# Editing a minibinder against a putative pre-16S rRNA nuclease

The target is a putative pre-16S rRNA nuclease from Anaplasmataceae.

Target sequence: MLYKSIDEFVKVIDKKKRIIGLDFGEKKIGIALSDKTNLVAIPYSVYIKRSTRKDLGSLYNIFVENNVGSMVIGWPIELSGIESELCQKVVLLANRIIAKYKINIYLHDERYSTAMATRVAKLANIKRKESQSIDDKIAAMLILQQVLDIMKIYQI

Starting binder: MDAEELEEFIEILKNYLEEMKKAEDKDNNEEDIIYIRAIMPELERQLERFERMLREKREEEEQ

Folding the sequences together gives this model.
Amino acid sequence: MLYKSIDEFVKVIDKKKRIIGLDFGEKKIGIALSDKTNLVAIPYSVYIKRSTRKDLGSLYNIFVENNVGSMVIGWPIELSGIESELCQKVVLLANRIIAKYKINIYLHDERYSTAMATRVAKLANIKRKESQSIDDKIAAMLILQQVLDIMKIYQI
Amino acid sequence: MDAEELEEFIEILKNYLEEMKKAEDKDNNEEDIIYIRAIMPELERQLERFERMLREKREEEEQ
């Protein structure tokens, strides 16, 4: 199922499985994973997008290898509230993952988050070589950590 | 994540924080300062989490 409400998402999380966090970009996907306690987000990898089929297969391998049960994706709504073109691509990917792998997915609103700040700093930026790959992992980590902190309040 | 990976990410986060402090000092009068101030506390908090995890990992290995 696709969720936009954290209250509903926390009800369906399997606590015995890890949570994957995605920072979805035009060309790359930054990836983070929760630790085994689901308390700490850890940067994992950066995936360079290819075809839809290859992208889904690569994500599935990560799900299996890391015992992933739930997904968080940063949802890059503009401050105005208007959905960007990238938001539409995120929803399309999320629905394909759900249909094929039956993973529950939370779209996390980034408008006022530190992950949004990281993305904007990257776009404005200054350091653009190998550090771009690292920036994507850090953004994914921050997105996931915000959700893990909220889940901690719900004692899950 | 093993201790070596934790050390790597700790150094990455420290470098990020150092660069953000430099950018804040550059007299950037724009949205950049607002975003730097939003990110730095979260990166500092994450650094503390990783440093705690590293200490715990090393204590386990000594036993």
């Amino acid at each position: 199922m696709l969720y936009k409400s954290i209250d509903e998402f926390v009800k369906v999380i399997d606590k015995k499985k890890r949570i994957i966090g995605l920072d979805f970009g035009e060309k790359k996907i930054g990836i983070a994973l929760s630790d085994k306690t689901n308390l700490v987000a850890i940067p994992y990898s950066v995936y360079i997008k290819r075809s839809t089929r290859k992208d889904l297969g690569s994500l599935y391998n990560i799900f299996v290898e890391n015992n992933v049960g739930s997904m968080v994706i940063g949802w890059p709504i503009e401050l105005s509230g208007i959905e960007s073109e990238l938001c539409q691509k995120v929803v399309l990917l999320a629905n394909r993952i759900i249909a094929k792998y039956k993973i529950n997915i939370y779209l996390h609103d980034e408008r006022y988050s530190t992950a949004m700040a990281t993305r904007v700093a990257k776009l404005a930026n200054i350091k653009r070589k190998e550090s771009q790959s690292i920036d994507d992992k850090i953004a994914a980590m921050l997105i996931l950590q915000q959700v893990l902190d909220i889940m901690k309040i719900y004692q899950i | 994540m093993d201790a070596e990976e934790l050390e790597e990410f700790i150094e990455i986060l420290k470098n990020y924080l150092e660069e953000m402090k430099k950018a804040e000092d550059k007299d950037n009068n724009e949205e950049d300062i607002i975003y730097i101030r939003a990110i730095m506390p979260e990166l500092e908090r994450q650094l503390e989490r990783f440093e705690r995890m590293l200490r715990e990992k090393r204590e386990e290995e000594e036993q």

The structures and binding effects below, however plausible, are computed predictions rather than measurements.

## Round 1: A38H and R49E

Problem: The starting binder is our first baseline. Its Arg49, on helix 2, rests against target Val40 and Gln145 and forms a salt bridge with Asp149, while its Ala38 has no steady partner. After A38H and R49E, does predicted binding go down?

Solution: Yes, sharply, and no reliable bound structure emerges. Glutamate may repel target Asp149, though either edit could contribute.

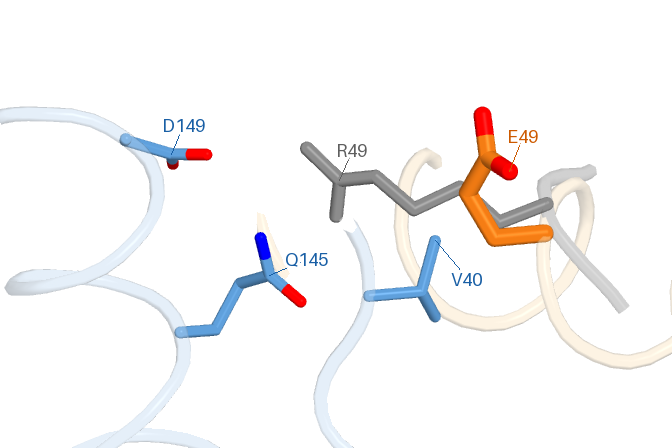
R49E beside target Val40, Gln145 and Asp149, with the old side chain gray, the new one orange and target residues blue. Here and below, any dashes link polar atoms that lie close in one sampled model; the text follows the consensus of the predictions, so the two can differ.

## Round 2: R49A

Problem: Alanine removes the charge and most of the side chain with which binder Arg49 meets target Val40, Gln145 and Asp149. Is R49A an upgrade?

Solution: No, a large predicted downgrade, leaving the binder's placement uncertain. Losing the arginine's contacts appears damaging even without adding a repelling charge.

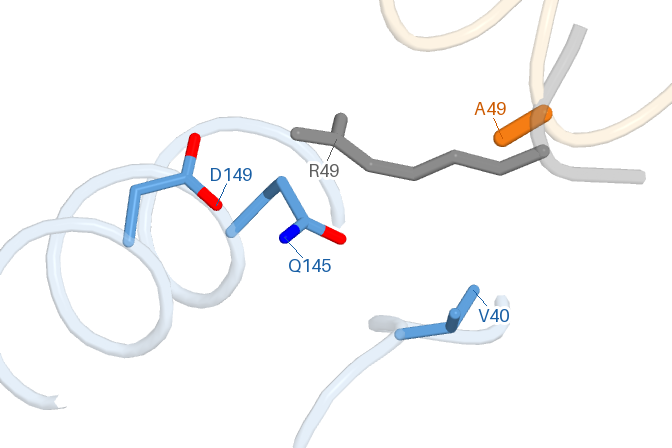
R49A with target Val40, Gln145 and Asp149.

## Round 3: L13S and Y35V

Problem: Binder Leu13, on helix 1, grazes target Ile138 and Met141. Binder Tyr35, on helix 2, grazes target Val120. Are L13S and Y35V likely to harm binding?

Solution: Yes, they are predicted to be harmful. Binder Val35 meets target Ala117, but the serine finds no partner and the binder shifts. Its Tyr16 loses contact with target Ile134 and a hydrogen bond to Asp135, and its Phe50 leaves target Val40. These indirect losses may explain the decline.

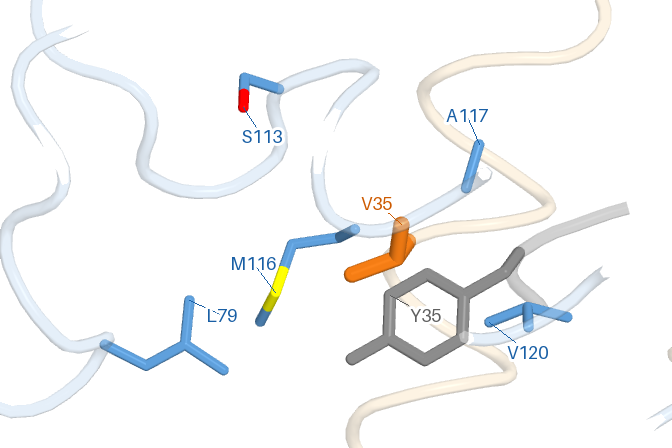
Y35V with target Met116, Ala117 and Val120.

## Round 4: E42L

Problem: Binder Glu42, on helix 2, only brushes target Leu142. After E42L, does predicted binding go down?

Solution: No, it goes up instead, and E42L joins the baseline. The leucine makes only light contact with target Leu142 and Gln146. A nonpolar side chain probably suits the neighboring target leucine better than a charged one does.

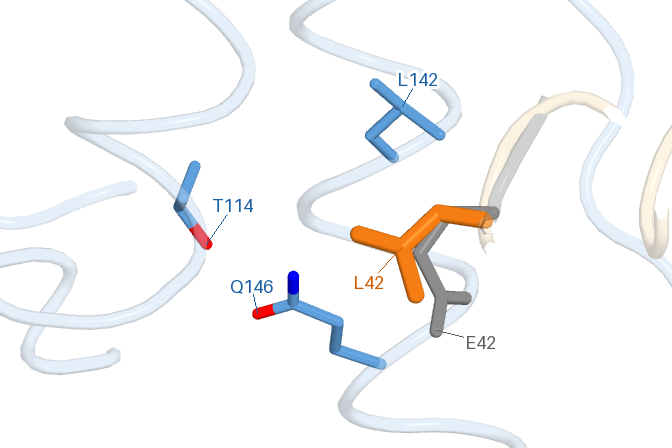
E42L with target Thr114, Leu142 and Gln146.

## Round 5: E19Y, N28Y and E31D

Problem: Binder Glu19, on helix 1, forms a salt bridge with target Arg128. The binder's loop Asn28 and helix 2 Glu31 lack steady partners. Is combining E19Y, N28Y and E31D an upgrade?

Solution: No, a predicted downgrade. Binder Tyr19 lies against target Ala124 and Ile126, binder Tyr28 meets target Leu123, and the aspartate stays free. The added packing may not repay the lost salt bridge.

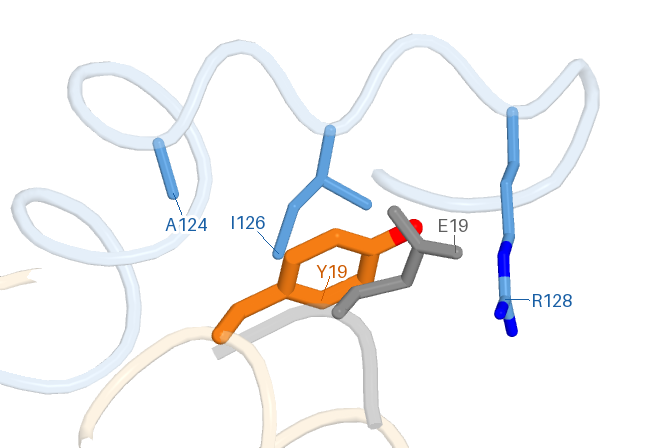
E19Y with target Ala124, Ile126 and Arg128.

## Round 6: I12M and R49Q

Problem: Binder Ile12, on helix 1, sits against target Ile134, while binder Arg49 engages target Val40, Gln145 and Asp149. Are I12M and R49Q likely to be harmful?

Solution: Yes, predicted binding weakens. The methionine reaches target Ile134 and Ile138, but the glutamine keeps only Val40. Binder Arg45 takes over the salt bridge to target Asp149, apparently without making up the loss.

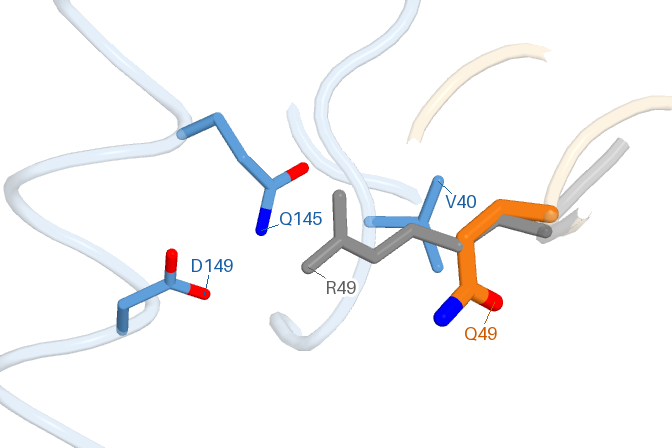
R49Q with target Val40, Gln145 and Asp149.

## Round 7: Q46M

Problem: Binder Gln46, on helix 2, nestles against target Met141 and Gln145, hydrogen bonding to the latter and to the target's Ala41 backbone. Does predicted binding fall after Q46M?

Solution: Yes, steeply, with no dependable model of the complex. Methionine is similar in size but lacks the amide, which suggests that the hydrogen bonds matter more than filling the space.

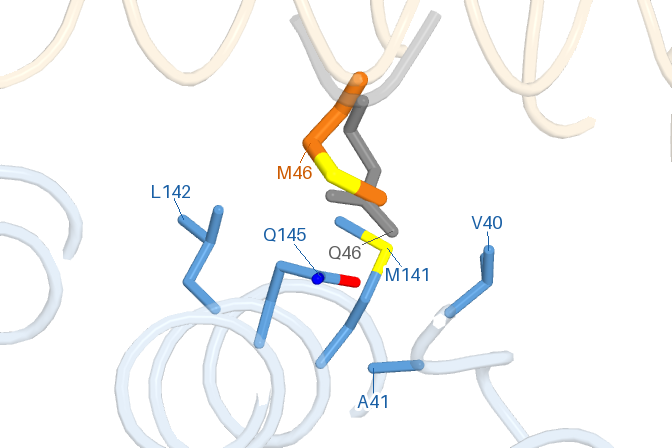
Q46M with target Ala41, Met141 and Gln145.

## Round 8: I36L and Q46E

Problem: On binder helix 2, Ile36 has no regular partner, while Gln46 hydrogen bonds to target Ala41 and Gln145. Is I36L with Q46E an upgrade?

Solution: No, a major predicted downgrade, and the binder cannot be placed reliably. Glutamate keeps glutamine's shape but is charged and cannot donate a hydrogen bond. That is the likelier cause, although I36L is not tested alone.

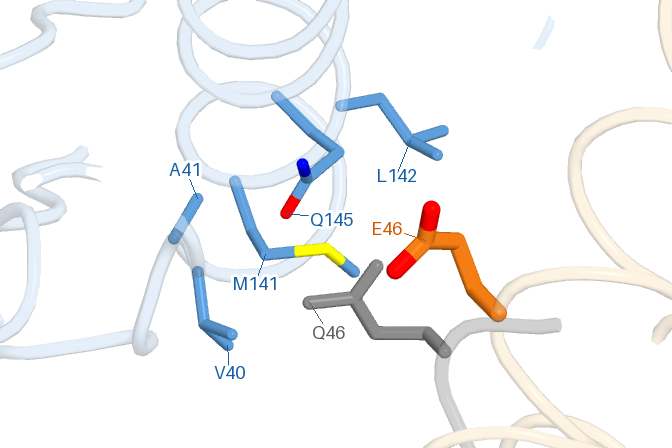
Q46E with target Ala41, Met141 and Gln145.

## Round 9: I39E and R49L

Problem: Binder Ile39, on helix 2, presses against target Ala117 and Leu142, and binder Arg49 pairs with target Asp149. Are I39E and R49L likely to hurt?

Solution: Yes, binding is expected to suffer. The glutamate meets target Met116 and hydrogen bonds to the Ala117 backbone. The leucine retains only target Val40, and binder Arg45 again bridges to target Asp149. Both losing the arginine and putting charge on a nonpolar patch are plausible costs.

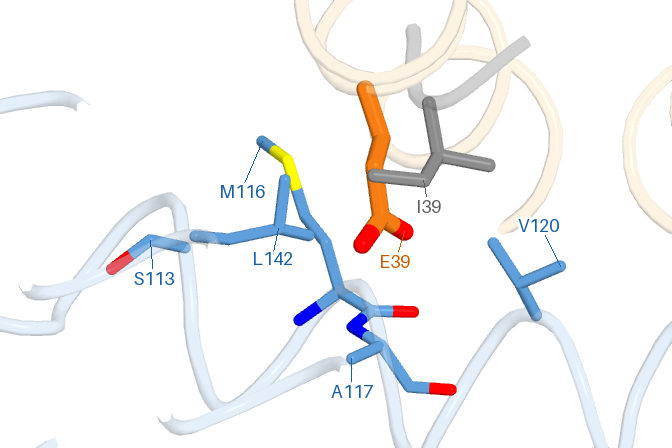
I39E with target Met116, Ala117 and Leu142.

## Round 10: F9H, Y35G and E61D

Problem: Binder Phe9, on helix 1, contacts target Pro43. In this baseline, binder Tyr35 leans on target Met116, Arg119 and Val120, while binder Glu61, late in helix 2, is unengaged. After F9H, Y35G and E61D, does predicted binding go down?

Solution: No, it rises, and all three enter the baseline. The histidine touches target Ile42 as well as Pro43, the glycine just skims Val120, and the aspartate stays free. The added contact or the reduced bulk may help, but their effects cannot be separated.

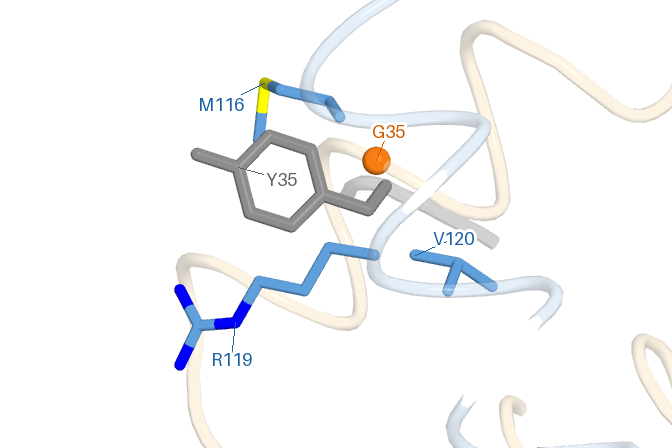
Y35G with target Met116, Arg119 and Val120.

## Round 11: A23K and D32I

Problem: Binder Ala23, on helix 1, has no lasting target contact. Binder Asp32, on helix 2, brushes target Val120 and Leu123. Is A23K with D32I an upgrade?

Solution: Yes, a predicted upgrade, and the new baseline. The isoleucine settles against target Ala124, which the lysine also grazes, and binder Leu42 gains contact with target Thr114. Better nonpolar packing is a plausible reason, though neither edit is isolated.

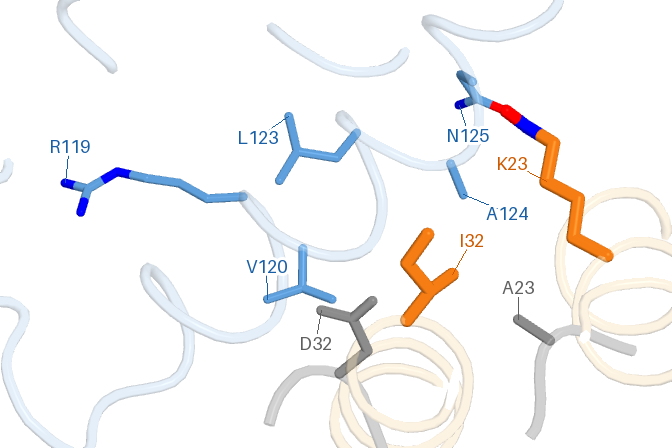
D32I and A23K with target Val120, Leu123 and Ala124.

## Round 12: D27E, I36L and I39L

Problem: The binder's loop Asp27 is unengaged, its Ile36 grazes target Ala121, and its Ile39 rests on target Ala117. Are D27E, I36L and I39L likely to be harmful?

Solution: No, they are predicted to be neutral, so the baseline stands. Binder Leu39 keeps target Ala117, binder Leu36 grazes target Val120, and the glutamate stays free. These conservative swaps seem to preserve the local chemistry.

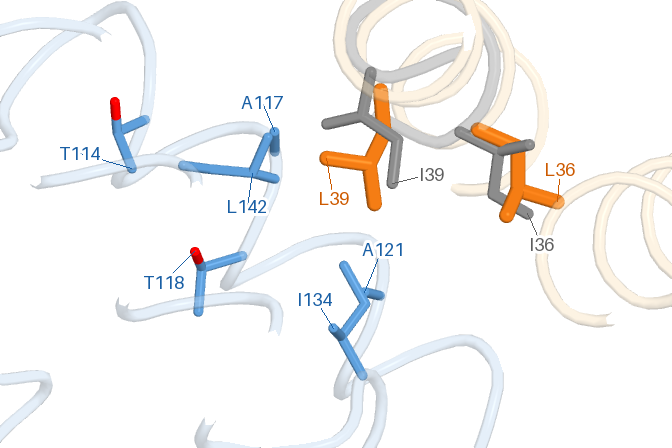
I39L and I36L with target Ala117, Ala121 and Leu142.

## Round 13: L47I and E56R

Problem: Neither Leu47 nor Glu56, both on binder helix 2, consistently touches the target. Does predicted binding drop after L47I and E56R?

Solution: No, it stays about level, and neither edit is kept. The replacements do not engage the target either, which probably explains why even a charge reversal matters little.

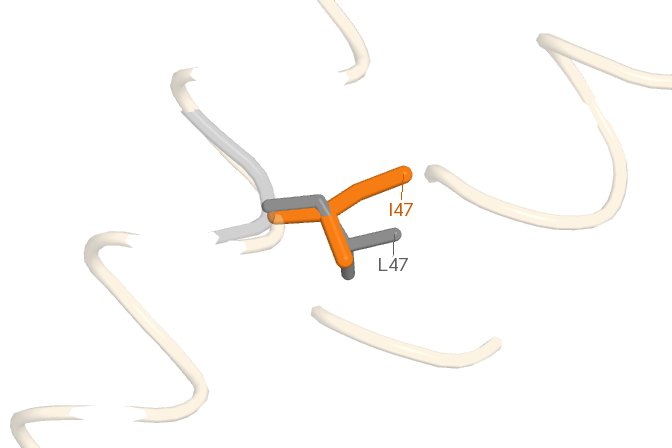
L47I, with no target residue close enough to draw.

## Round 14: L42N, R49S and F50E

Problem: On binder helix 2, Leu42 meets target Thr114, Arg49 bridges to target Asp149, and Phe50 covers target Val40, Ile42, Pro43 and Met141. Do L42N, R49S and F50E make an upgrade?

Solution: No, a severe predicted downgrade, with no trustworthy bound arrangement. Glutamate likely suits that greasy patch poorly, but losing binder Arg49 could be enough by itself.

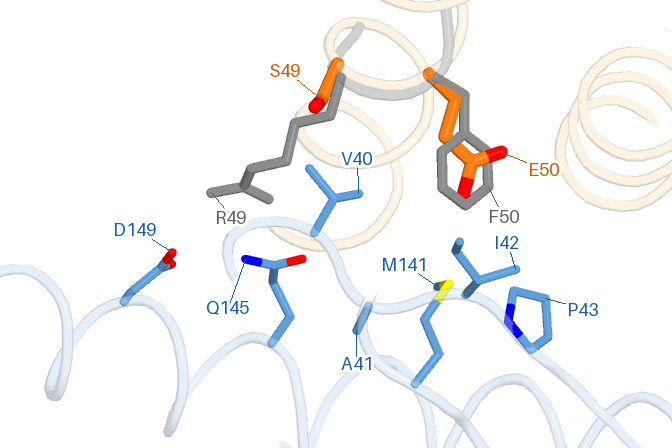
F50E and R49S laid onto the baseline's pose, with target Val40, Ile42, Pro43, Met141 and Asp149.

## Round 15: M20Q and N28T

Problem: The binder's Met20, on helix 1, and loop Asn28 both lack steady target partners. Are M20Q and N28T likely to harm binding?

Solution: No, the prediction is roughly neutral, and the baseline stays. Neither new residue engages the target. Elsewhere, binder Glu31 forms a salt bridge with target Lys127, and binder Ile32 and Ala38 reach target Arg128 and Ala117, respectively. Binder Ile12 loses target Ile134, perhaps offsetting those gains.

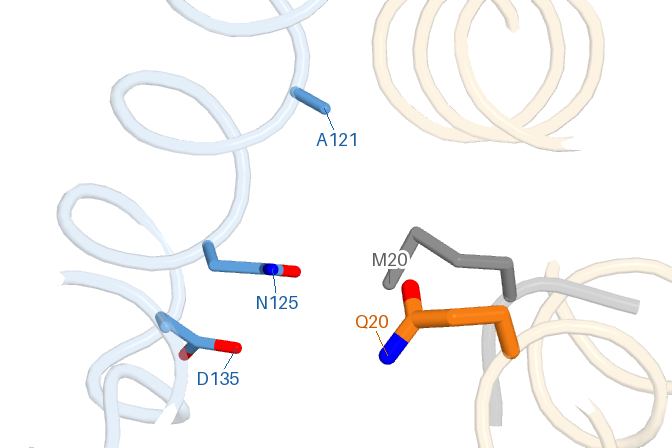
M20Q with target Ala121, Asn125 and Asp135.

## Round 16: M1I, Y16N and Q46R

Problem: The binder's terminal Met1 touches target Ile42. Its Tyr16, on helix 1, lies along target Ile134 and Ile138 and hydrogen bonds to Asp135, while its Gln46 bonds to target Ala41 and Gln145. After M1I, Y16N and Q46R, does predicted binding go down?

Solution: Yes, a long way, and no convincing complex emerges. Arginine probably cannot reproduce the glutamine's hydrogen bond geometry, and asparagine lacks the tyrosine's reach, so the blame may be shared.

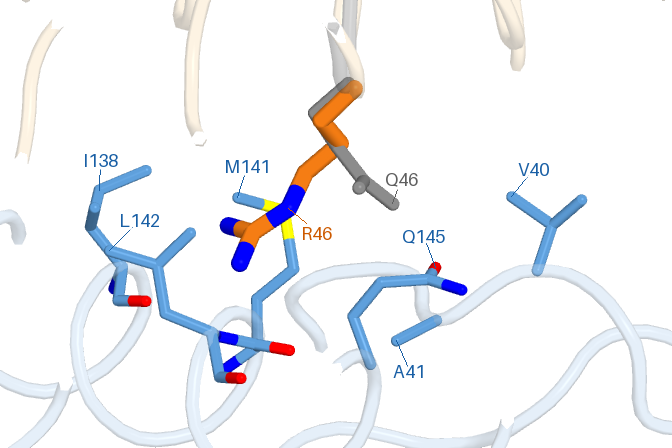
Q46R laid onto the baseline's pose, with target Ala41, Met141 and Gln145.

## Round 17: E31Y

Problem: Binder Glu31, early in helix 2, lightly touches target Val120. Is E31Y an upgrade?

Solution: No, a predicted downgrade, so it is dropped. The tyrosine makes the same glancing contact, and the contacts do not explain the decline.

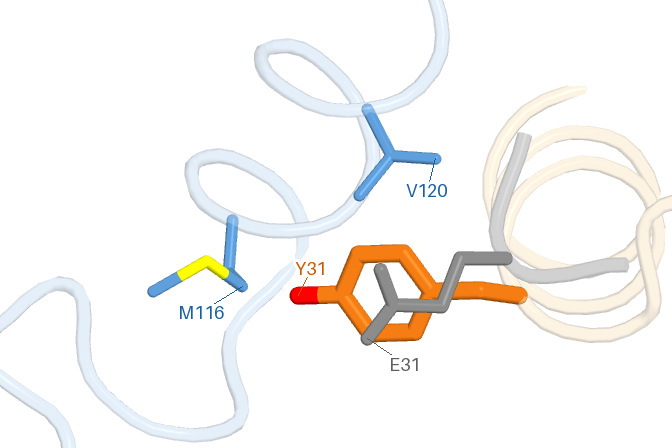
E31Y with target Met116 and Val120.

## What this target wants

The best design carries F9H, A23K, D32I, Y35G, E42L and E61D. It is predicted to bind far better than the start, through a confidently modelled interface.

Final binder: MDAEELEEHIEILKNYLEEMKKKEDKDNNEEIIIGIRAIMPLLERQLERFERMLREKREEDEQ

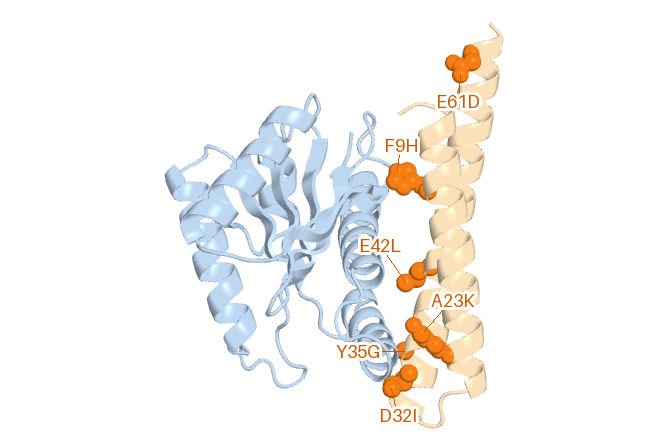
The final complex, with the target pale blue, the binder pale orange and side chains that differ from the start as orange spheres.

The predictions most clearly favor two polar anchors on the binder. Gln46 offers a neutral amide to the target's Ala41 backbone and Gln145, and Arg49 offers a long, positive side chain that spans target Val40, Gln145 and Asp149.

Around them, the favored designs keep aromatic binder residues: Phe50 on the target's Val40, Ile42, Pro43 and Met141 patch, and Tyr16 beside target Ile134, Asp135 and Ile138. Neither is edited alone, so their importance is less certain. Nonpolar side chains appear to suit binder positions 32, 39 and 42, facing target Ala124, Ala117 and Thr114. Binder Met1, His9, Ile12, Leu43 and Met53 complete the interface, and position 35 can do without bulk.

The predictions argue against replacing either anchor and, more tentatively, against putting acidic residues on the target's nonpolar patches or trading an established salt bridge for extra packing.